Researcher: The target is the LPS-assembly lipoprotein LptE from Pasteurellaceae.

Target sequence: MMHKLKYIFALSATLLLSSCGFHFANDQLSQKLFKEVKLSSGDKYSDIAIAMRKELRTHGVTLVEEGNVPTLKLNGSTSSDEVVSVFKQGREAESLLSLSVSASLQMPDKKQYPIEVQVSRTFFDNSRAALAKNAEQQLIRNDMYKQAAQQILIKMISIQQQY

Starting minibinder: SLLLRIRQMAFVGKVLIQLQERSEDKERKKRKLEAMKRRLKKMRRLEREVRRNSRHMSRRLRRALRAFVKFIKKFEKFIKKVEKELAA

Predicted structure:
Amino acid sequence: MMHKLKYIFALSATLLLSSCGFHFANDQLSQKLFKEVKLSSGDKYSDIAIAMRKELRTHGVTLVEEGNVPTLKLNGSTSSDEVVSVFKQGREAESLLSLSVSASLQMPDKKQYPIEVQVSRTFFDNSRAALAKNAEQQLIRNDMYKQAAQQILIKMISIQQQY
Amino acid sequence: SLLLRIRQMAFVGKVLIQLQERSEDKERKKRKLEAMKRRLKKMRRLEREVRRNSRHMSRRLRRALRAFVKFIKKFEKFIKKVEKELAA
């Protein structure tokens, strides 16, 4: 009886420690595993390219133009805005904002790994002023691109850990 | 970019199903059902657009189209299930 309780407690504590360590290790691993990366994008000024450069810099990754280093290629993105409910004769609406990003990571051994990420947000619009609505939507879209860039970096780390 | 458009279309469909399943009452379910019906029309339109390009379709796009057609059928069945539940 007592030995089984000790094992159950020890297992629970191990699971908790592993979860915390995993989150911390991902941040440090990005700095160690990807010192230098080439970033390839058809549009350097696209929202995803801007967000990706910012996320890489935030995690200590240096962007370079040359060298035998991993290459992250941003293949494209697409977004949609779907009105999912309308209330009060059109004065209020619930919308679904969605973003898909396609990328690939080419490692120095020339192997390529596809990276696909998808982000969504729901957003309730009850503003009568168009400027307030546009500003709120832009903040949400910016956060969605940041989250997509974070997901891409997590997938890059996962790929590198297989080496 | 037809692959990315297919993936986005399916992703939106999956999220709409989740929103429908989390809806608490019949009136919210009715409103979301209308959005799902509009999305189904867009899915069918994209399917037709991809099929028009079928002569030079890559293996990846053909595979994605087959998976998309299966998802459209699942999505349509889900709409019909919700319609039946709301009529009861």
């Amino acid at each position: 009886m007592m030995h089984k309780l000790k094992y159950i407690f020890a297992l629970s504590a191990t699971l908790l420690l592993s979860s915390c360590g995993f989150h911390f290790a991902n941040d440090q691993l990005s700095q160690k595993l990807f010192k230098e990366v080439k970033l390839s994008s058809g549009d350097k000024y696209s929202d995803i390219a801007i967000a990706m450069r910012k996320e890489l810099r935030t995690h200590g990754v240096t962007l370079v133009e040359e060298g035998n280093v991993p290459t992250l290629k941003l293949n494209g993105s697409t977004s949609s805005d779907e009105v999912v409910s309308v209330f009060k004769q059109g004065r209020e609406a619930e919308s679904l904002l969605s973003l898909s990003v396609s990328a690939s990571l080419q490692m120095p051994d020339k192997k390529q790994y596809p990276i696909e990420v998808q982000v969504s947000r729901t957003f309730f619009d009850n503003s009568r002023a168009a400027l307030a609505k546009n500003a709120e939507q832009q903040l949400i879209r910016n956060d969605m691109y940041k989250q997509a860039a974070q997901q891409i970096l997590i997938k890059m780390i996962s790929i590198q850990q297989q080496y | 970019s037809l692959l990315l458009r297919i993936r986005q279309m399916a992703f939106v469909g999956k999220v709409l199903i989740q929103l429908q399943e989390r809806s608490e009452d019949k009136e919210r379910k009715k409103r979301k059902l209308e959005a799902m019906k509009r999305r189904l029309k867009k899915m069918r339109r994209l399917e037709r657009e991809v099929r028009r390009n079928s002569r030079h379709m890559s293996r990846r796009l053909r595979r994605a189209l087959r998976a998309f057609v299966k998802f459209i059928k699942k999505f349509e069945k889900f709409i019909k299930k919700v319609e039946k539940e709301l009529a009861a």

All structures and binding outcomes here are computed, not measured. Does L4I do anything to binding?

Modeller: Yes, it weakens predicted binding. Leu4, on the binder's first helix, lies against the target's Gly76, Ser77, Thr78 and Ser100. Isoleucine trades Gly76 for Val101, so its branching near the backbone may fit this surface less well.

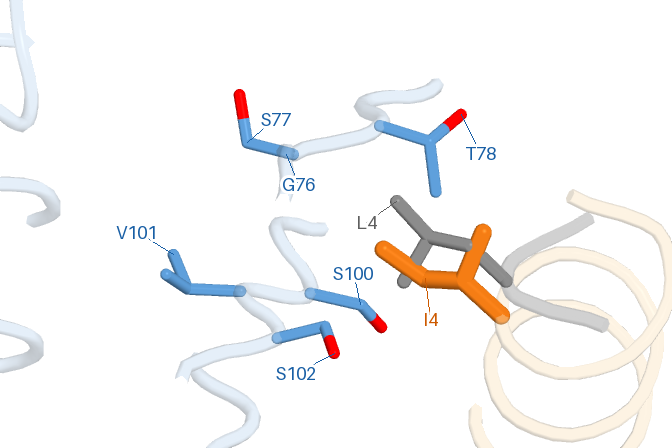
L4I beside target Gly76, Thr78 and Ser100, with the old side chain gray, the new one orange and target residues blue. In every panel, a dashed line is a polar contact in that particular model; some don't hold up in repeat predictions, and the text doesn't count them.

Researcher: Does R38V make a better or a worse binder?

Modeller: A predicted worse one. Arg38, on the second helix, hydrogen-bonds to the backbone of target Val83, which a short, nonpolar valine cannot do. Binder Leu16 also loses contact with target Leu96.

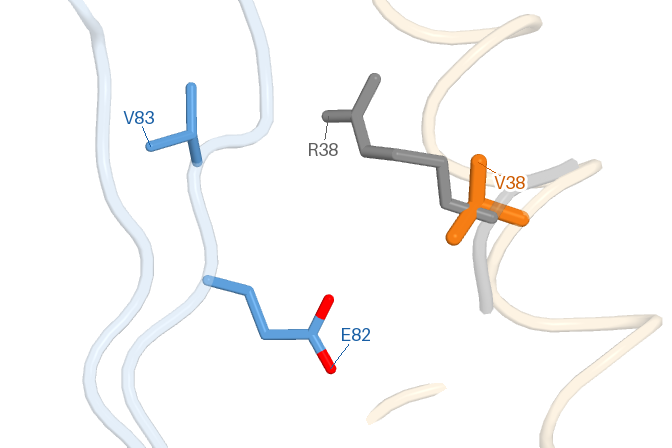
R38V near target Glu82 and Val83.

Researcher: Is the Q8K variant an improvement over the template, our best design so far?

Modeller: No, it is a large predicted step backward. Gln8, on the first helix, hydrogen-bonds to target Ser80, Ser100 and the strand backbone. Lysine gives no reliable pose, so I can only infer that its charge suits this neutral, polar patch poorly.

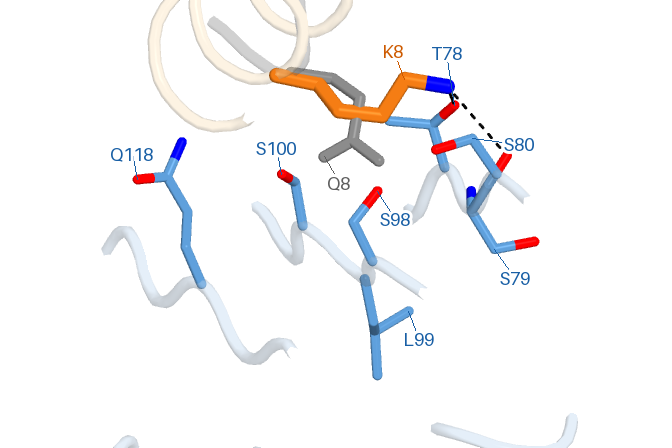
Q8K among target Ser80, Ser98 and Ser100.

Researcher: Does L19Y affect binding?

Modeller: Yes, modelled binding weakens. Leu19, on the first helix, touches target Thr122. Tyrosine instead meets Val84 and hydrogen-bonds to Glu94, while binder Lys32 loses its salt bridge to that glutamate. The new contacts apparently fail to repay the losses.

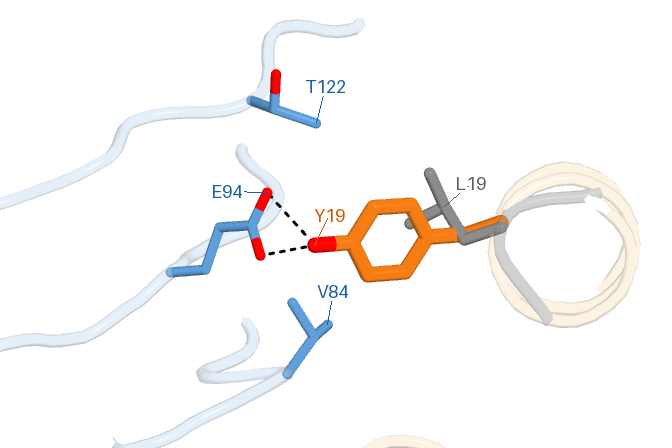
L19Y near target Val84, Glu94 and Thr122, with the old binder overlaid on the new pose.

Researcher: Is the binder better or worse with K32Y?

Modeller: Better, by prediction, and this becomes the template. On the second helix, tyrosine replaces the salt bridge to target Glu94 with a hydrogen bond and rests against Val84 and Ser85. It probably helps by covering surface while keeping a polar link. Binder Gln8 also gains a hydrogen bond to target Ser98.

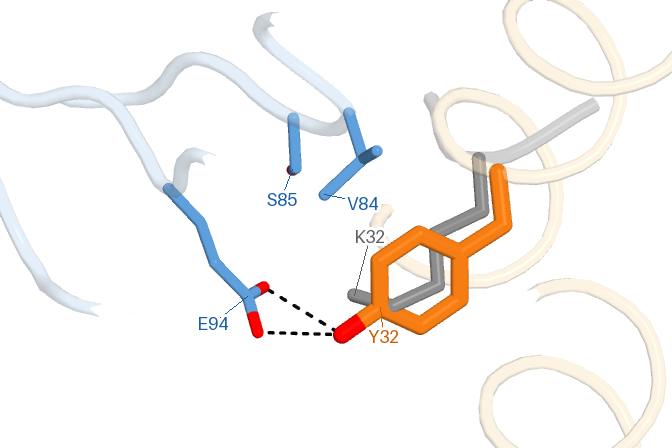
K32Y beside target Val84, Ser85 and Glu94.

Researcher: Does H56N improve on the template?

Modeller: No, it is predicted to be on par, so the template stays. Neither side chain at this binder loop position makes lasting contact with the target.

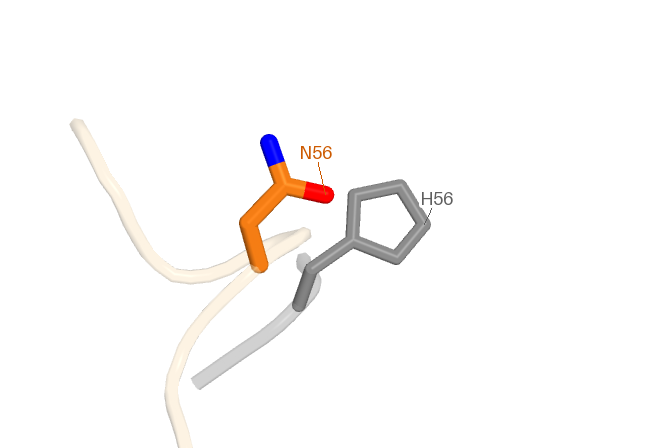
H56N, with no target residue close enough to draw.

Researcher: Does Y32M/R39S change binding?

Modeller: Yes, it greatly weakens predicted binding. Methionine only grazes target Val84 and loses the Glu94 hydrogen bond. Serine, also on the second helix, gives up Arg39's salt bridge to target Glu82, though binder Lys42 picks one up. Either substitution could be responsible, or both.

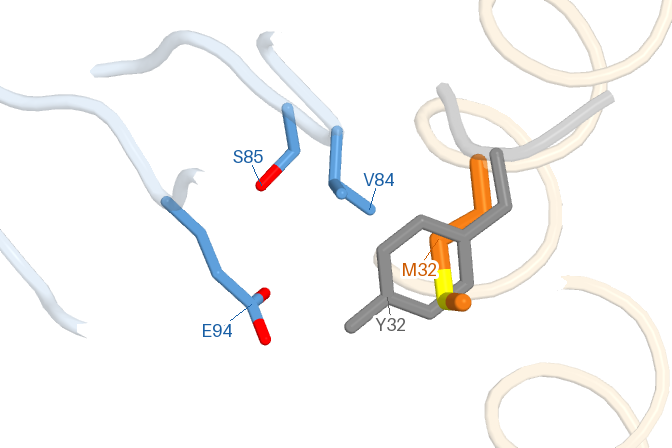
Y32M near target Val84, Ser85 and Glu94.

Researcher: Does V12Y give a better or a worse binder?

Modeller: A far worse one in the predictions. Val12, on the first helix, only brushes the target. Tyrosine contacts target Glu82, Leu96 and Ser98, hydrogen-bonding to Glu82 and the Leu96 backbone. These gains don't explain the result, though the ring may be too bulky here.

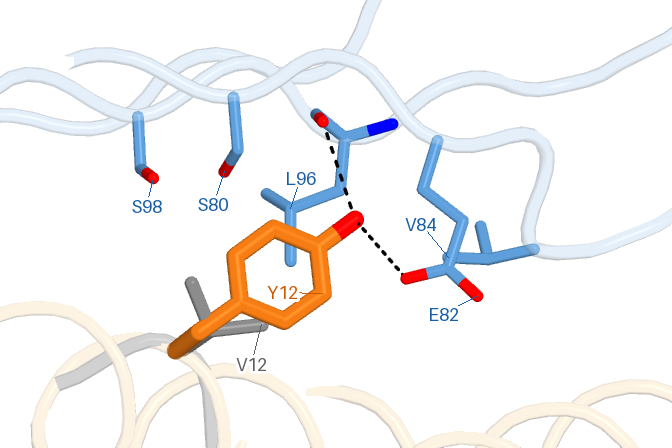
V12Y near target Glu82, Leu96 and Ser98, with the old binder overlaid on the new pose.

Researcher: Is F11S an improvement?

Modeller: No, it is a predicted step backward. Phe11, on the first helix, covers target Ser98, Gln118, Val119 and Ser120, while serine reaches only Gln118. Binder Arg7 also loses its backbone hydrogen bond to Gln118, suggesting that the ring helps seat the helix.

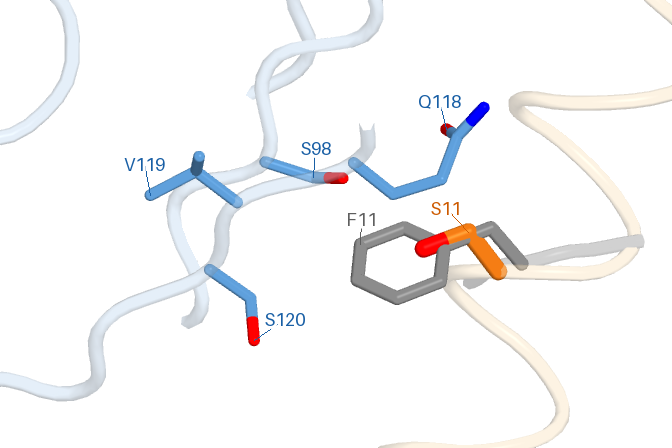
F11S beside target Ser98, Gln118, Val119 and Ser120.

Researcher: Does R31Q/L65F do anything to binding?

Modeller: Yes, it strengthens computed binding, and both substitutions enter the template. On the second helix, Gln31 keeps arginine's contact with target Ser85 and adds a hydrogen bond to the Val86 backbone. Position 65, on the third helix, has no stable target contact either way. This variant alone cannot divide the credit.

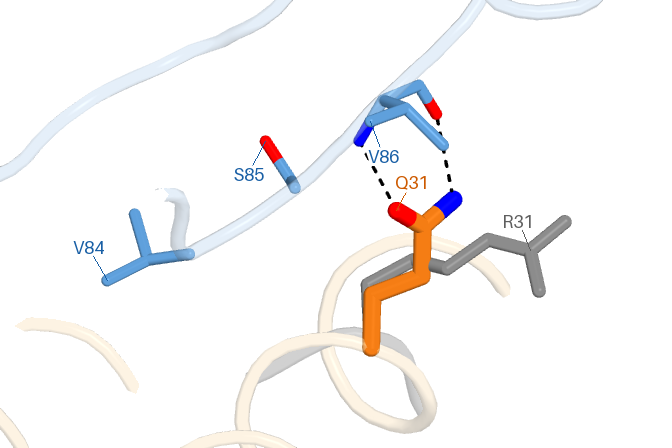
R31Q beside target Ser85 and Val86.

Researcher: Is Q8M/L16F better or worse?

Modeller: Far worse, as modelled. Met8 spreads over target Thr78, Ser79 and Ser98 through Ser100 but makes none of glutamine's hydrogen bonds. On the same helix, Phe16 trades target Leu96 for Glu82 and Val84. The lost hydrogen bonds are a plausible cause, but the two effects aren't separated.

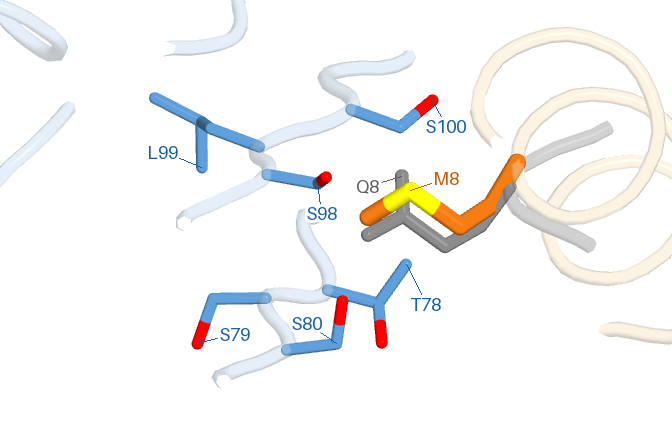
Q8M among target Thr78, Ser80, Ser98 and Ser100.

Researcher: Does Q31R improve on the template?

Modeller: No, predicted binding falls. Arginine still touches target Ser85 but loses Val86 and its backbone hydrogen bond. Since binder Phe65 remains, this shows that Gln31 helps in its own right, probably through that bond.

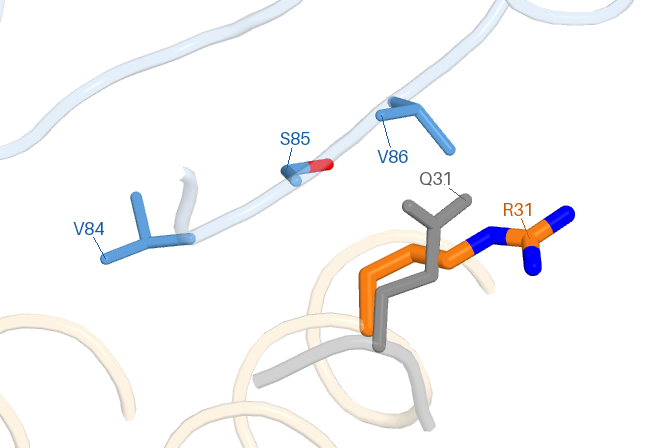
Q31R beside target Ser85 and Val86.

Researcher: Does L19A/R60L affect binding?

Modeller: Yes, it is expected to weaken it greatly. Alanine gives up Leu19's faint contacts with target Val84 and Thr122, and leucine removes the salt bridge from third-helix Arg60 to target Glu116. The bridge looks the larger loss, but neither substitution is tested alone.

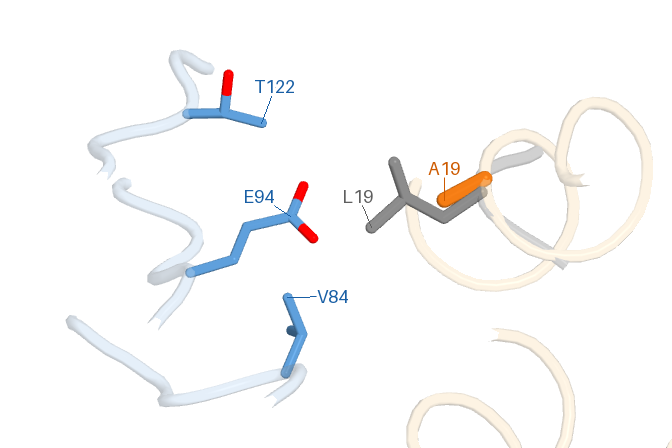
L19A near target Val84, Glu94 and Thr122.

Researcher: Does L4Q/Q8L make a better or a worse binder?

Modeller: A predicted worse one. Gln4 hydrogen-bonds to the backbone of target Gly76 and touches Ser102, but loses leucine's packing. Leu8 sits where methionine does, again without hydrogen bonds. Both substitutions may contribute.

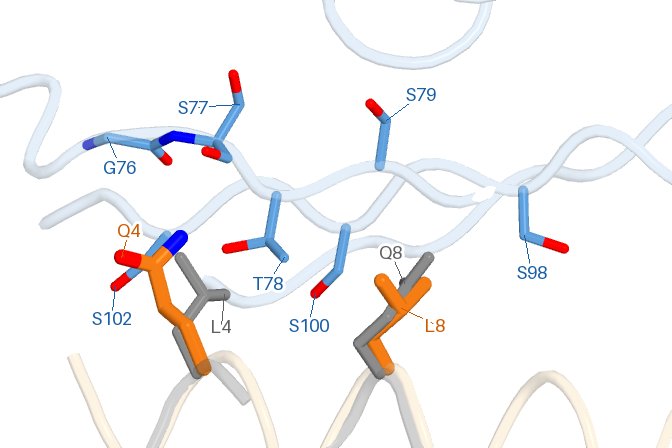
L4Q/Q8L near target Gly76, Thr78, Ser100 and Ser102.

Researcher: Is Q8H an improvement?

Modeller: Yes, a predicted improvement, and it joins the template. Histidine drops several of glutamine's hydrogen bonds but keeps those to target Ser80 and Ser100, and extends its packing to Ser79 and Leu99. That combination of breadth and polarity may be the advantage. Binder Val15 also gains contact with target Ser120.

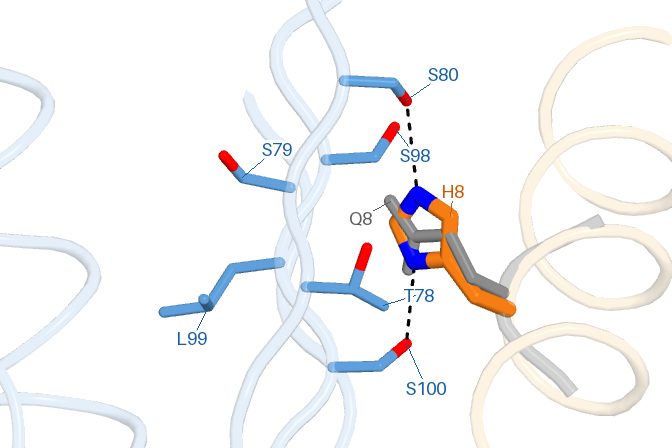
Q8H among target Ser79, Ser80, Leu99 and Ser100.

Researcher: Does H8N change binding?

Modeller: Yes, modelled binding weakens. Asparagine hydrogen-bonds to target Ser98 and Ser100 but misses Ser80, and packs against only Thr78 and Ser100. It seems too short to span the patch as histidine and glutamine do.

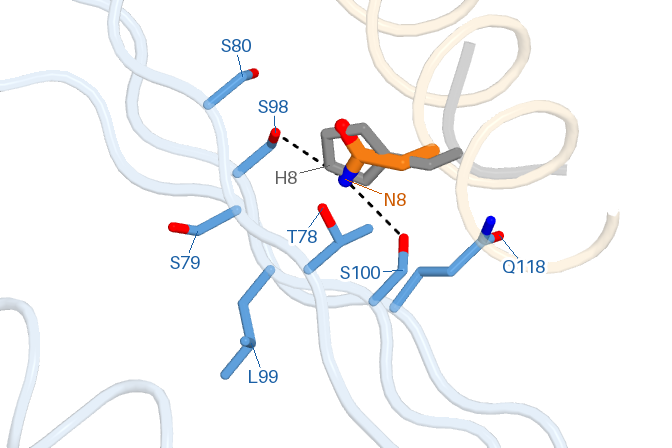
H8N among target Thr78, Ser80, Ser98 and Ser100.

Researcher: Which design is best overall?

Modeller: The one carrying Q8H/R31Q/K32Y/L65F. It is predicted to bind far better than the starting design, with a confidently modelled interface.

Final sequence: SLLLRIRHMAFVGKVLIQLQERSEDKERKKQYLEAMKRRLKKMRRLEREVRRNSRHMSRRLRRAFRAFVKFIKKFEKFIKKVEKELAA

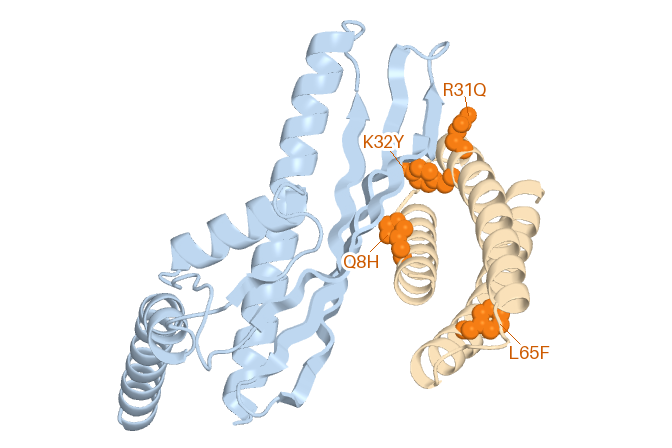
The final complex, with the target pale blue, the binder pale orange and side chains that differ from the start as orange spheres.

Researcher: What does this target want from a binder?

Modeller: The predictions favor helices laid against its strands, combining packing with well-placed hydrogen bonds. On the binder's first helix, that means leucine at 4, a broad ring like phenylalanine at 11, and a polar residue at 8 that reaches both target Ser80 and Ser100, with histidine the best tried. Binder Val15 and Leu16 cover target Leu96.

On the second helix, they favor Gln31 and Arg38 bonding to the target backbone, and Tyr32 covering target Val84 while bonding to Glu94. The best design also pairs target Glu94 with binder Arg28, Glu82 with Arg39, and Glu116 with Arg7 and Arg60, though no substitution tests these bridges alone.

The predictions argue against tyrosine at binder positions 12 and 19, isoleucine at 4, serine at 11, valine at 38, and lysine, asparagine or probably nonpolar side chains at 8. Extra contacts alone do not ensure better predicted binding.